User: A phenylalanine juts from a helix of my target, Entamoeba histolytica cysteine proteinase 1. How does this 87-residue minibinder meet it?

Target: APKAVDWRKKGKVTPIRDQGNCGSCYTFGSIAALEGRLLIEKGGDSETLDLSEEHMVQCTREDGNNGCNGGLGSNVYNYIMENGIAKESDYPYTGSDSTCRSDVKAFAKIKSYNRVARNNEVELKAAISQGLVDVSIDASSVQFQLYKSGAYTDKQCKNNYFALNHEVCAVGYGVVDGKECWIVRNSWGTGWGEKGYINMVIEGNTCGVATDPLYPTGVEYL

Starting binder: MKLKEVLKKAIKMIEEAASADDEELEEIREYAIEEFEKYRKEFKNPKDSGKLLFKALQVLAALYTGDDDYEDYLEDFVELAEEVAEQ

A model of the two together, with the target as the first chain:
């Protein structure tokens, strides 16, 4: 794997989103990875590609998700495999629970998804070198909530699966403040962290970044 | 194949999870992810694979954090798993 990767510098990452007061991170993390892989594999304009998180919030409950009260990116990908995903402009984000709309035209689909081996930072770097990766983290510490910039180290966050409580997207890795870091896209707007990003030190599976990574495969515009 | 046996084993593992250490909880998680995804197409409704996975992970997370609601999550998981196992 390369020593550094930053898909933002290659025009393969869409603008930062804001999930608001809805526990919909599982849609933002999973969809960011899909958007990035579409841009890498199929092309398009990173500034205008915008897939609908609302579609996934409202319509994956039958797949096992719980709307604004949490869910799994794998359930999002299973839905997209079967039904596709709409554009944001066709199903705009509301940040709240409502009923699933049945008359929404799909704009993109996937054939499957892969999991990266649990706790394997080498394999995670290899996956990130090929495209964006949906990852889950323990974001519960005050240090994470108040993060501003620089290399993030946190001794209070946990890395076992059961402590994971936030789903985000790895868009690269590289050196920050002399420390190798994951470059992680959050969904709390551009006012949080480094313009919506956090640089998480690659050391001992910090905050569980490598605990449960996954990414879509066979991505396609419809 | 043996979806009913997978579900019966998962129920037993999760019912016993209250006395499990962290390594045992990780084994239960790995079993659920691997087996429910592997056998997804053998479910009468494939979406039940994802429902059971989410519910299993809720139980394990609640046990890890000491959430007083873990027994409700356990009941939800077992009820669906038993219902699906009889399909």
């Amino acid at each position: 794997a390369p020593k550094a990767v930053d898909w933002r510098k290659k025009g393969k990452v869409t603008p930062i989103r804001d999930q608001g007061n809805c526990g919909s991170c599982y849609t933002f993390g999973s969809i960011a990875a899909l958007e990035g892989r579409l841009l890498i594999e199929k092309g398009g304009d990173s500034e205008t590609l915008d897939l609908s998180e609302e579609h996934m919030v409202q319509c994956t409950r039958e797949d096992g998700n719980n709307g604004c009260n949490g869910g799994l990116g794998s359930n999002v990908y299973n839905y997209i495999m079967e039904n596709g995903i709409a554009k944001e402009s066709d199903y705009p984000y509301t940040g709240s629970d409502s009923t699933c709309r049945s008359d929404v035209k799909a704009f993109a689909k996937i054939k499957s998804y892969n999991r990266v081996a649990r706790n394997n930072e080498v394999e995670l770097k290899a996956a990130i070198s090929q495209g964006l990766v949906d990852v889950s983290i323990d974001a519960s510490s005050v240090q994470f909530q108040l993060y501003k910039s620089g290399a993030y180290t946190d001794k209070q966050c946990k890395n076992n699966y059961f402590a994971l409580n936030h789903e985000v997207c790895a868009v690269g890795y590289g050196v920050v403040d002399g420390k190798e870091c994951w470059i992680v896209r959050n969904s709390w707007g551009t006012g949080w962290g480094e313009k919506g990003y956090i640089n998480m030190v690659i050391e001992g599976n910090t905050c569980g970044v490598a605990t449960d990574p996954l990414y879509p495969t066979g991505v396609e515009y419809l | 194949m043996k979806l009913k046996e997978v579900l019966k084993k998962a129920i037993k593992m999760i019912e016993e999870a209250a006395s499990a250490d962290d390594e045992e909880l990780e084994e239960i998680r790995e079993y659920a992810i691997e087996e429910f995804e592997k056998y997804r197409k053998e479910f009468k409704n494939p979406k039940d694979s994802g429902k059971l996975l989410f519910k299993a992970l809720q139980v394990l997370a609640a046990l890890y954090t000491g959430d007083d609601d873990y027994e409700d999550y356990l009941e939800d998981f077992v009820e669906l798993a038993e219902e699906v196992a009889e399909q």

Advisor: That is target F162, flanked by L25 from the binder's second helix and L60 and Y64 from its third. All structures and outcomes here are computed predictions, with no assay behind them.

User: Round one is S49Y, at a helix 3 serine with no lasting target contact. What happens?

Advisor: It is expected to hurt badly, and the binder cannot be placed reliably. There may be no room for a ring.

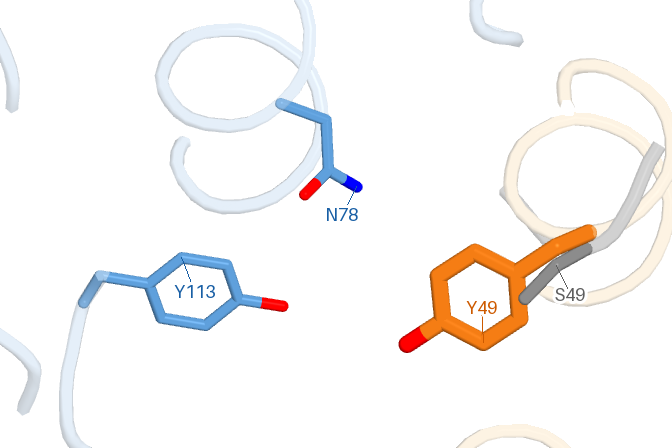
S49Y with target N78 and Y113, showing the old side chain in gray, the new in orange and target residues in blue. Throughout, dashed lines are the polar contacts of just the one model drawn; the discussion ignores those that don't recur across predictions.

User: What about L25W, where leucine rests on target F162?

Advisor: Predicted affinity hardly moves, so leucine stays. Tryptophan also meets F162, but binder R29 and L60 lose that contact, perhaps cancelling any gain.

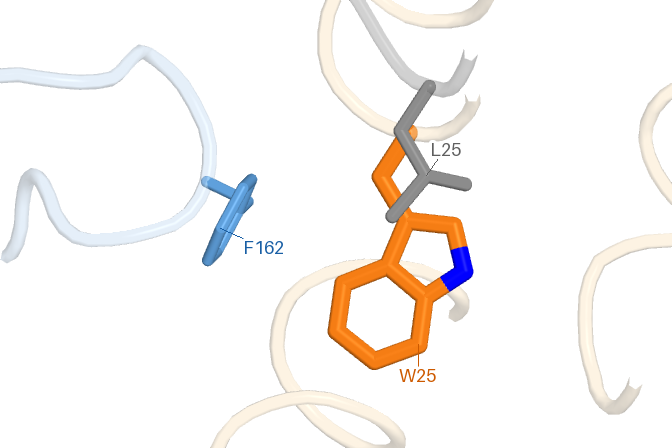
L25W beside target F162.

User: Binder F54, in helix 3, lies against target loop residues N66, G70, G71 and L72. How does F54Y fare?

Advisor: It outperforms the start in silico and becomes the incumbent, the design to build on. Tyrosine keeps those contacts and adds target G64. Wider coverage of the loop may outweigh a lost hydrogen bond between binder Y64 and target N160.

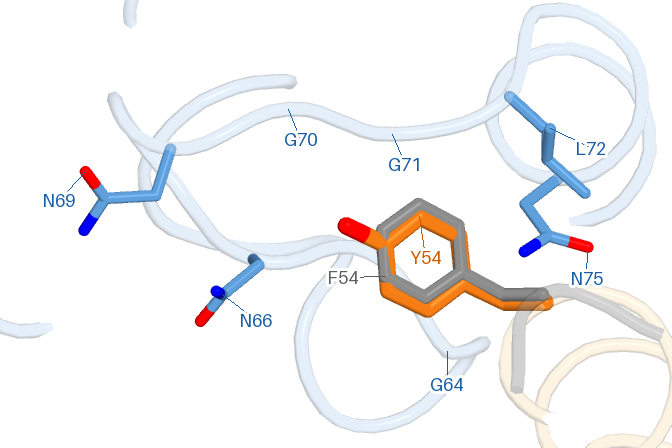
F54Y with target G64, N66, G70, G71 and L72.

User: Next come R29A, Y54F and A61K. R29 touches target Y161 and F162 and pairs with D212, near R118. Y54 covers the loop, and A61 in helix 3 only grazes F162.

Advisor: The set is predicted to stabilize the complex, and all three carry forward. A29 keeps both aromatic neighbors, F54 covers less of the loop, and K61 lies along target F162 while hydrogen bonding to the L164 backbone. That bond and reduced repulsion from R118 are plausible causes, though neither is isolated.

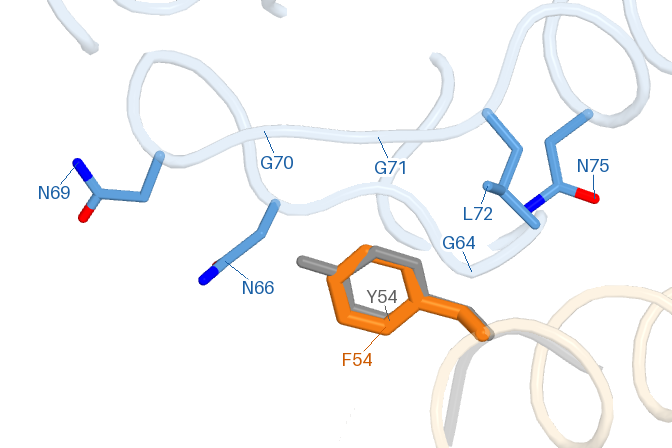
Y54F with target G64, N66, G70, G71 and L72.

User: And G50S, L53E and Y64D, all in helix 3? The G50 backbone bonds to target N75, L53 touches L72, and Y64 bonds to N160 and leans on F162.

Advisor: This variant is far less likely to bind, by the model. S50 still bonds to target N75, E53 meets L72, and D64 trades N160 for a salt bridge to K158. Holding carboxylates against nonpolar L72 and F162 probably costs more than the bridge returns.

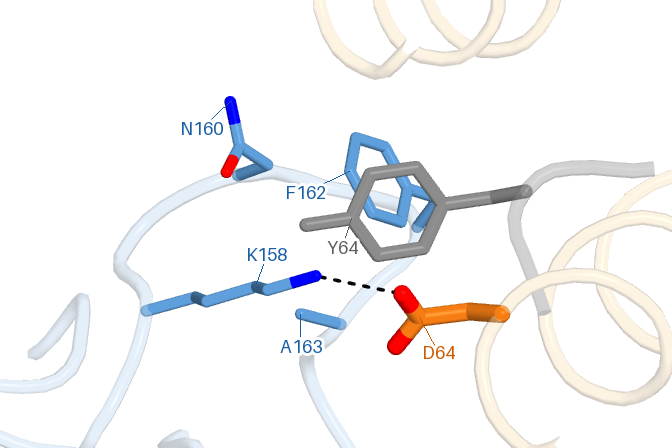
Y64D with target K158, N160, F162 and A163.

User: What of E37D, L53I and F54L? E37, in helix 2, bonds to target Y113 and pairs with R115. L53 touches target L72, and F54 covers G64, G71 and L72.

Advisor: Together they are expected to reduce affinity sharply. D37 and I53 keep their partners, but L54 loses target G71, and binder G50 and K51 lose contacts too. Even conservative mutations may spoil a close fit, though the blame cannot be divided.

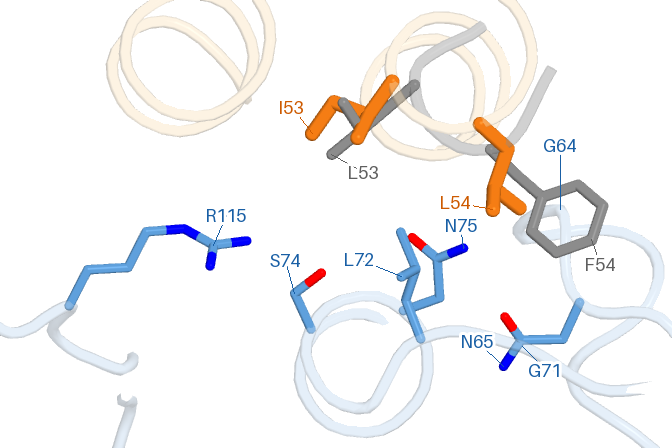
F54L and L53I with target G64, G71, L72 and N75.

User: Suppose we combine L25W, F54R and Y64Q. L25 touches target F162, F54 the loop, and Y64 both N160 and F162.

Advisor: The combination underperforms the incumbent by a wide margin in silico. W25 and Q64 still meet target F162, Q64 bonds to N160, and R54 bonds to the G64 backbone. Binder G50 loses its bond to N75, but the contacts do not clearly explain so large a drop.

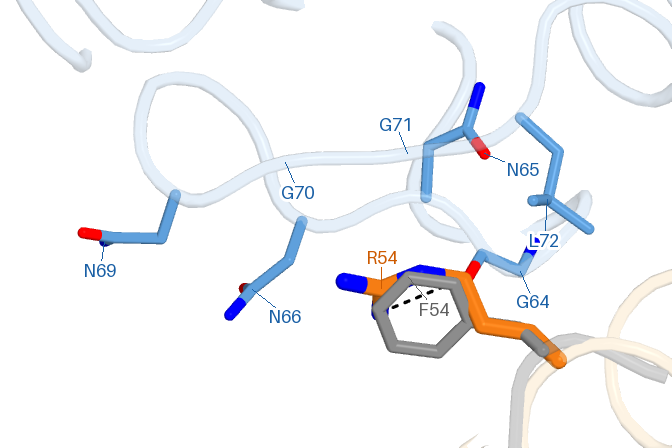
F54R with target G64, G71 and L72.

User: How about L25F, I28V and F54Y? L25 sits on target F162, I28 in helix 2 has no regular target partner, and F54 sits on the loop.

Advisor: This round is expected to hurt slightly. F25 keeps target F162, V28 stays off the interface, and Y54 adds N66, while binder E26 slips off N160 and F162. Tyrosine's earlier benefit may depend on its surroundings or be masked by the other mutations.

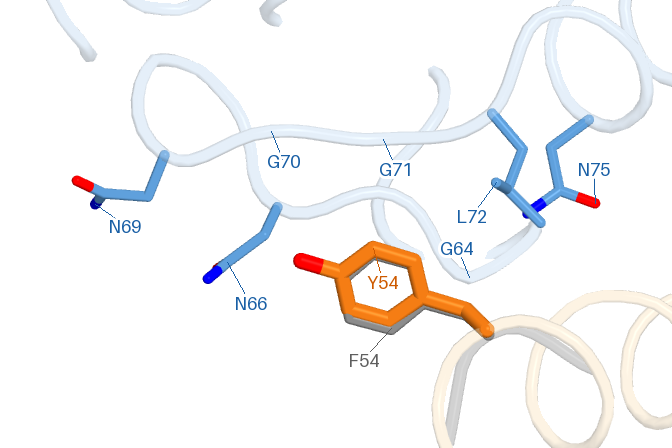
F54Y with target G64, N66, G71 and L72.

User: Now L25F, E30D and R40T, along helix 2. L25 touches target F162, E30 pairs with R118, and R40 touches N78 and pairs with E82.

Advisor: They are predicted to destabilize the complex greatly. F25 and D30 keep their partners, and D30 adds a bond to target N160, but T40 no longer reaches the target. Losing the long, charged arginine is one plausible cause.

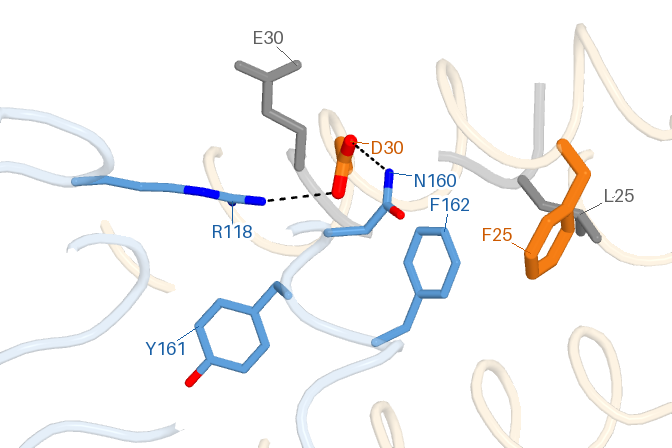
E30D and L25F, with the old binder overlaid on the new pose, near target R118, N160 and F162.

User: What about A20L, F54R and D69S? A20 and D69 occupy binder loops without stable target contacts, while F54 covers target G64, G71 and L72.

Advisor: By the model, binding is about as likely as before, and the incumbent stays. R54 lies on target G71 and L72 and bonds to the N69 backbone. Its flat guanidinium group may stand in for a ring, which suggests F54R alone does not explain round seven.

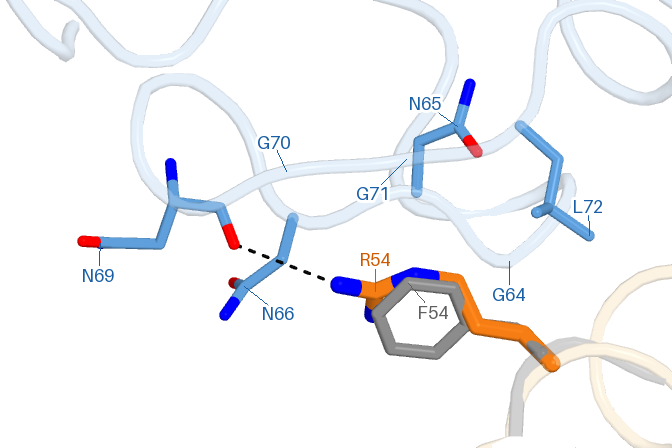
F54R with target N69, G71 and L72.

User: And Y64W alone, replacing the tyrosine that bonds to target N160 and rests on F162?

Advisor: Expected affinity is essentially unchanged, so tyrosine remains. Tryptophan touches target K158, F162 and A163, but the N160 bond goes, as does binder K61's hold on F162 and L164. The gains and losses seem to balance.

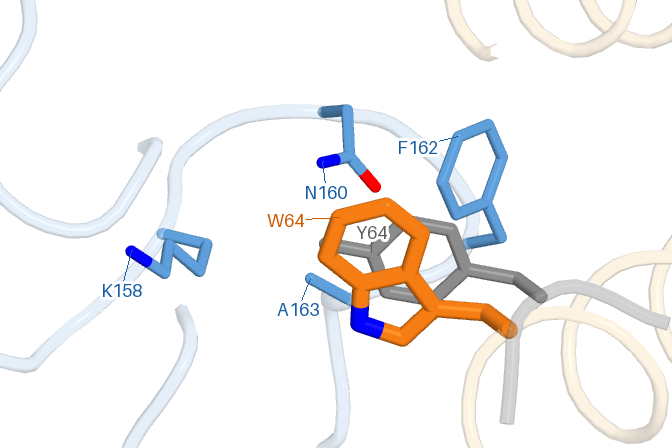
Y64W with target K158, N160, F162 and A163.

User: Consider K47N, K61W and Y64Q. K47, in helix 3, pairs with target E62 and D63. K61 engages F162 and L164, and Y64 engages N160 and F162.

Advisor: These underperform in silico. N47 swaps its salt bridges for a bond to the target E62 backbone, W61 keeps F162 and bonds to the Y161 and L164 backbones, and Q64 retains only F162. The lost charge pairing or the lost ring at 64 could be responsible.

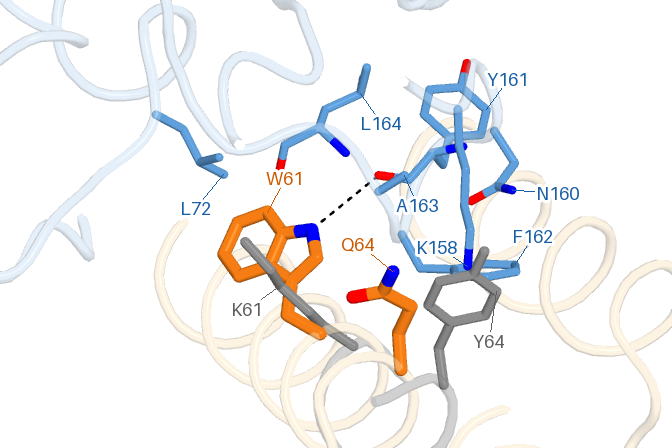
K61W and Y64Q with target N160, Y161, F162 and L164.

User: What does A29Y do? That helix 2 alanine touches target Y161 and F162.

Advisor: It is expected to enhance affinity and gives a new incumbent. Tyrosine meets the same rings, probably over more surface and without the original arginine's charge. Binder E26 and E30 also gain hydrogen bonds to target Y161.

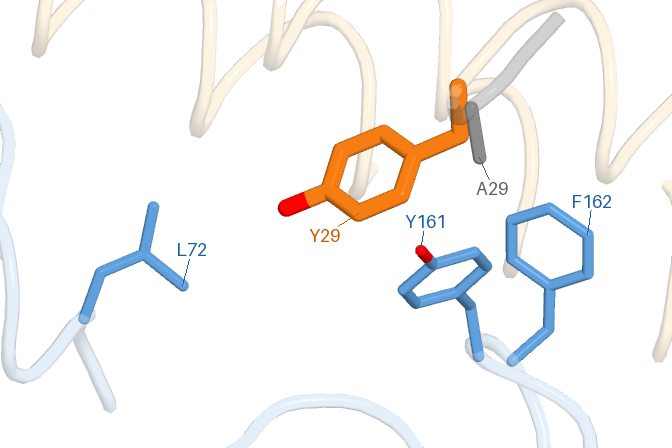
A29Y with target L72, Y161 and F162.

User: One helical turn along, I33 rests against target R115 and Y161. What about I33D?

Advisor: The mutation is predicted to destabilize the complex severely. D33 forms salt bridges with target R115 and R118, but leaves Y161 and sits near negatively charged D212, while binder E26 and E30 lose their bridges to R118. It apparently sacrifices nonpolar contact only to compete with existing pairs.

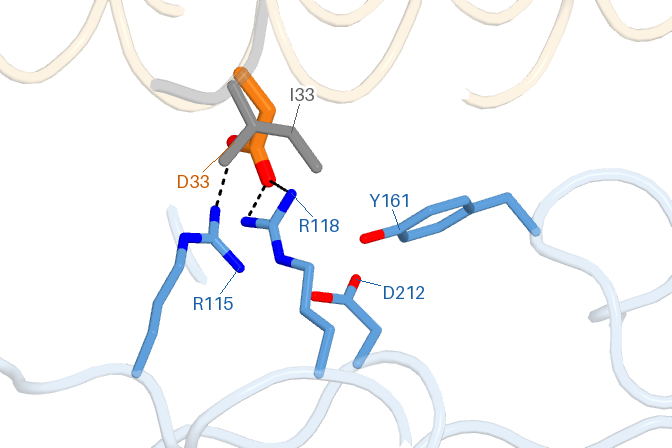
I33D with target R115, R118, Y161 and D212.

User: And K8E, A20H and L25K? Neither K8 in helix 1 nor A20 in its loop holds the target, while L25 touches F162.

Advisor: Binding becomes much less likely, by the model, and no dependable arrangement of the complex emerges. A charge beside target F162 is a reasonable suspect, but there are no contacts to confirm it.

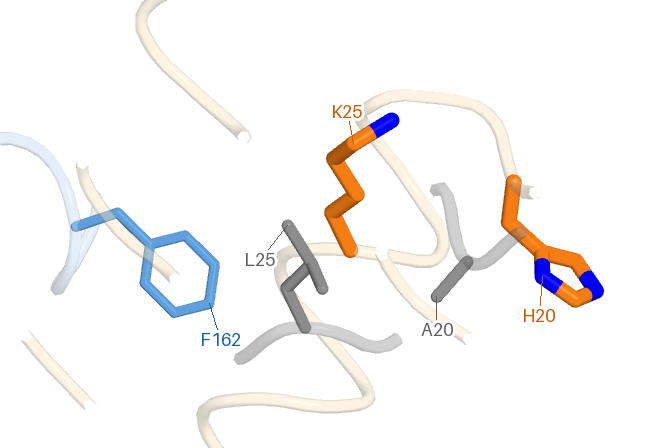
L25K and A20H with target F162.

User: Which design comes out best overall?

Advisor: The one carrying R29Y and A61K, which far outperforms the start in silico and has a confidently predicted interface.

Its sequence: MKLKEVLKKAIKMIEEAASADDEELEEIYEYAIEEFEKYRKEFKNPKDSGKLLFKALQVLKALYTGDDDYEDYLEDFVELAEEVAEQ

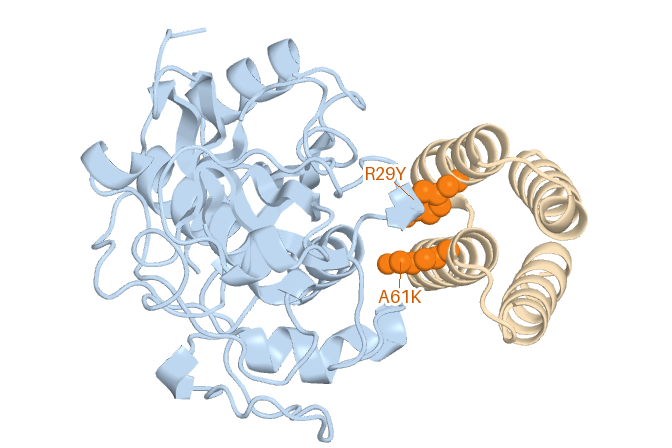
The final complex, with the target in pale blue, the binder in pale orange and the changed side chains, Y29 and K61, as orange spheres.

User: So what does this target want from a binder?

Advisor: The predictions favor nonpolar surface around target Y161 and F162: leucine at binder positions 25, 57 and 60, tyrosine at 29, isoleucine at 33 and an aromatic ring at 64. Lysine at 61 fits there too, reaching the target L164 backbone, though its benefit is never isolated.

At target G71 and L72, they favor a flat side chain at binder position 54, with phenylalanine, tyrosine and apparently arginine all accommodated, alongside L53 and G50. Around these patches they favor long, charged side chains: binder E26 and E30 for target R118, E37 for R115, R40 near N78 and E82, and K47 for D63.

They disfavor tyrosine at binder position 49 and aspartate at 33. Less certainly, since the mutations come in groups, they disfavor lysine at 25, acids at 53 or 64, leucine at 54, glutamine at 64 and shortening the charged side chains. A new salt bridge appears to be a poor trade for an established nonpolar contact.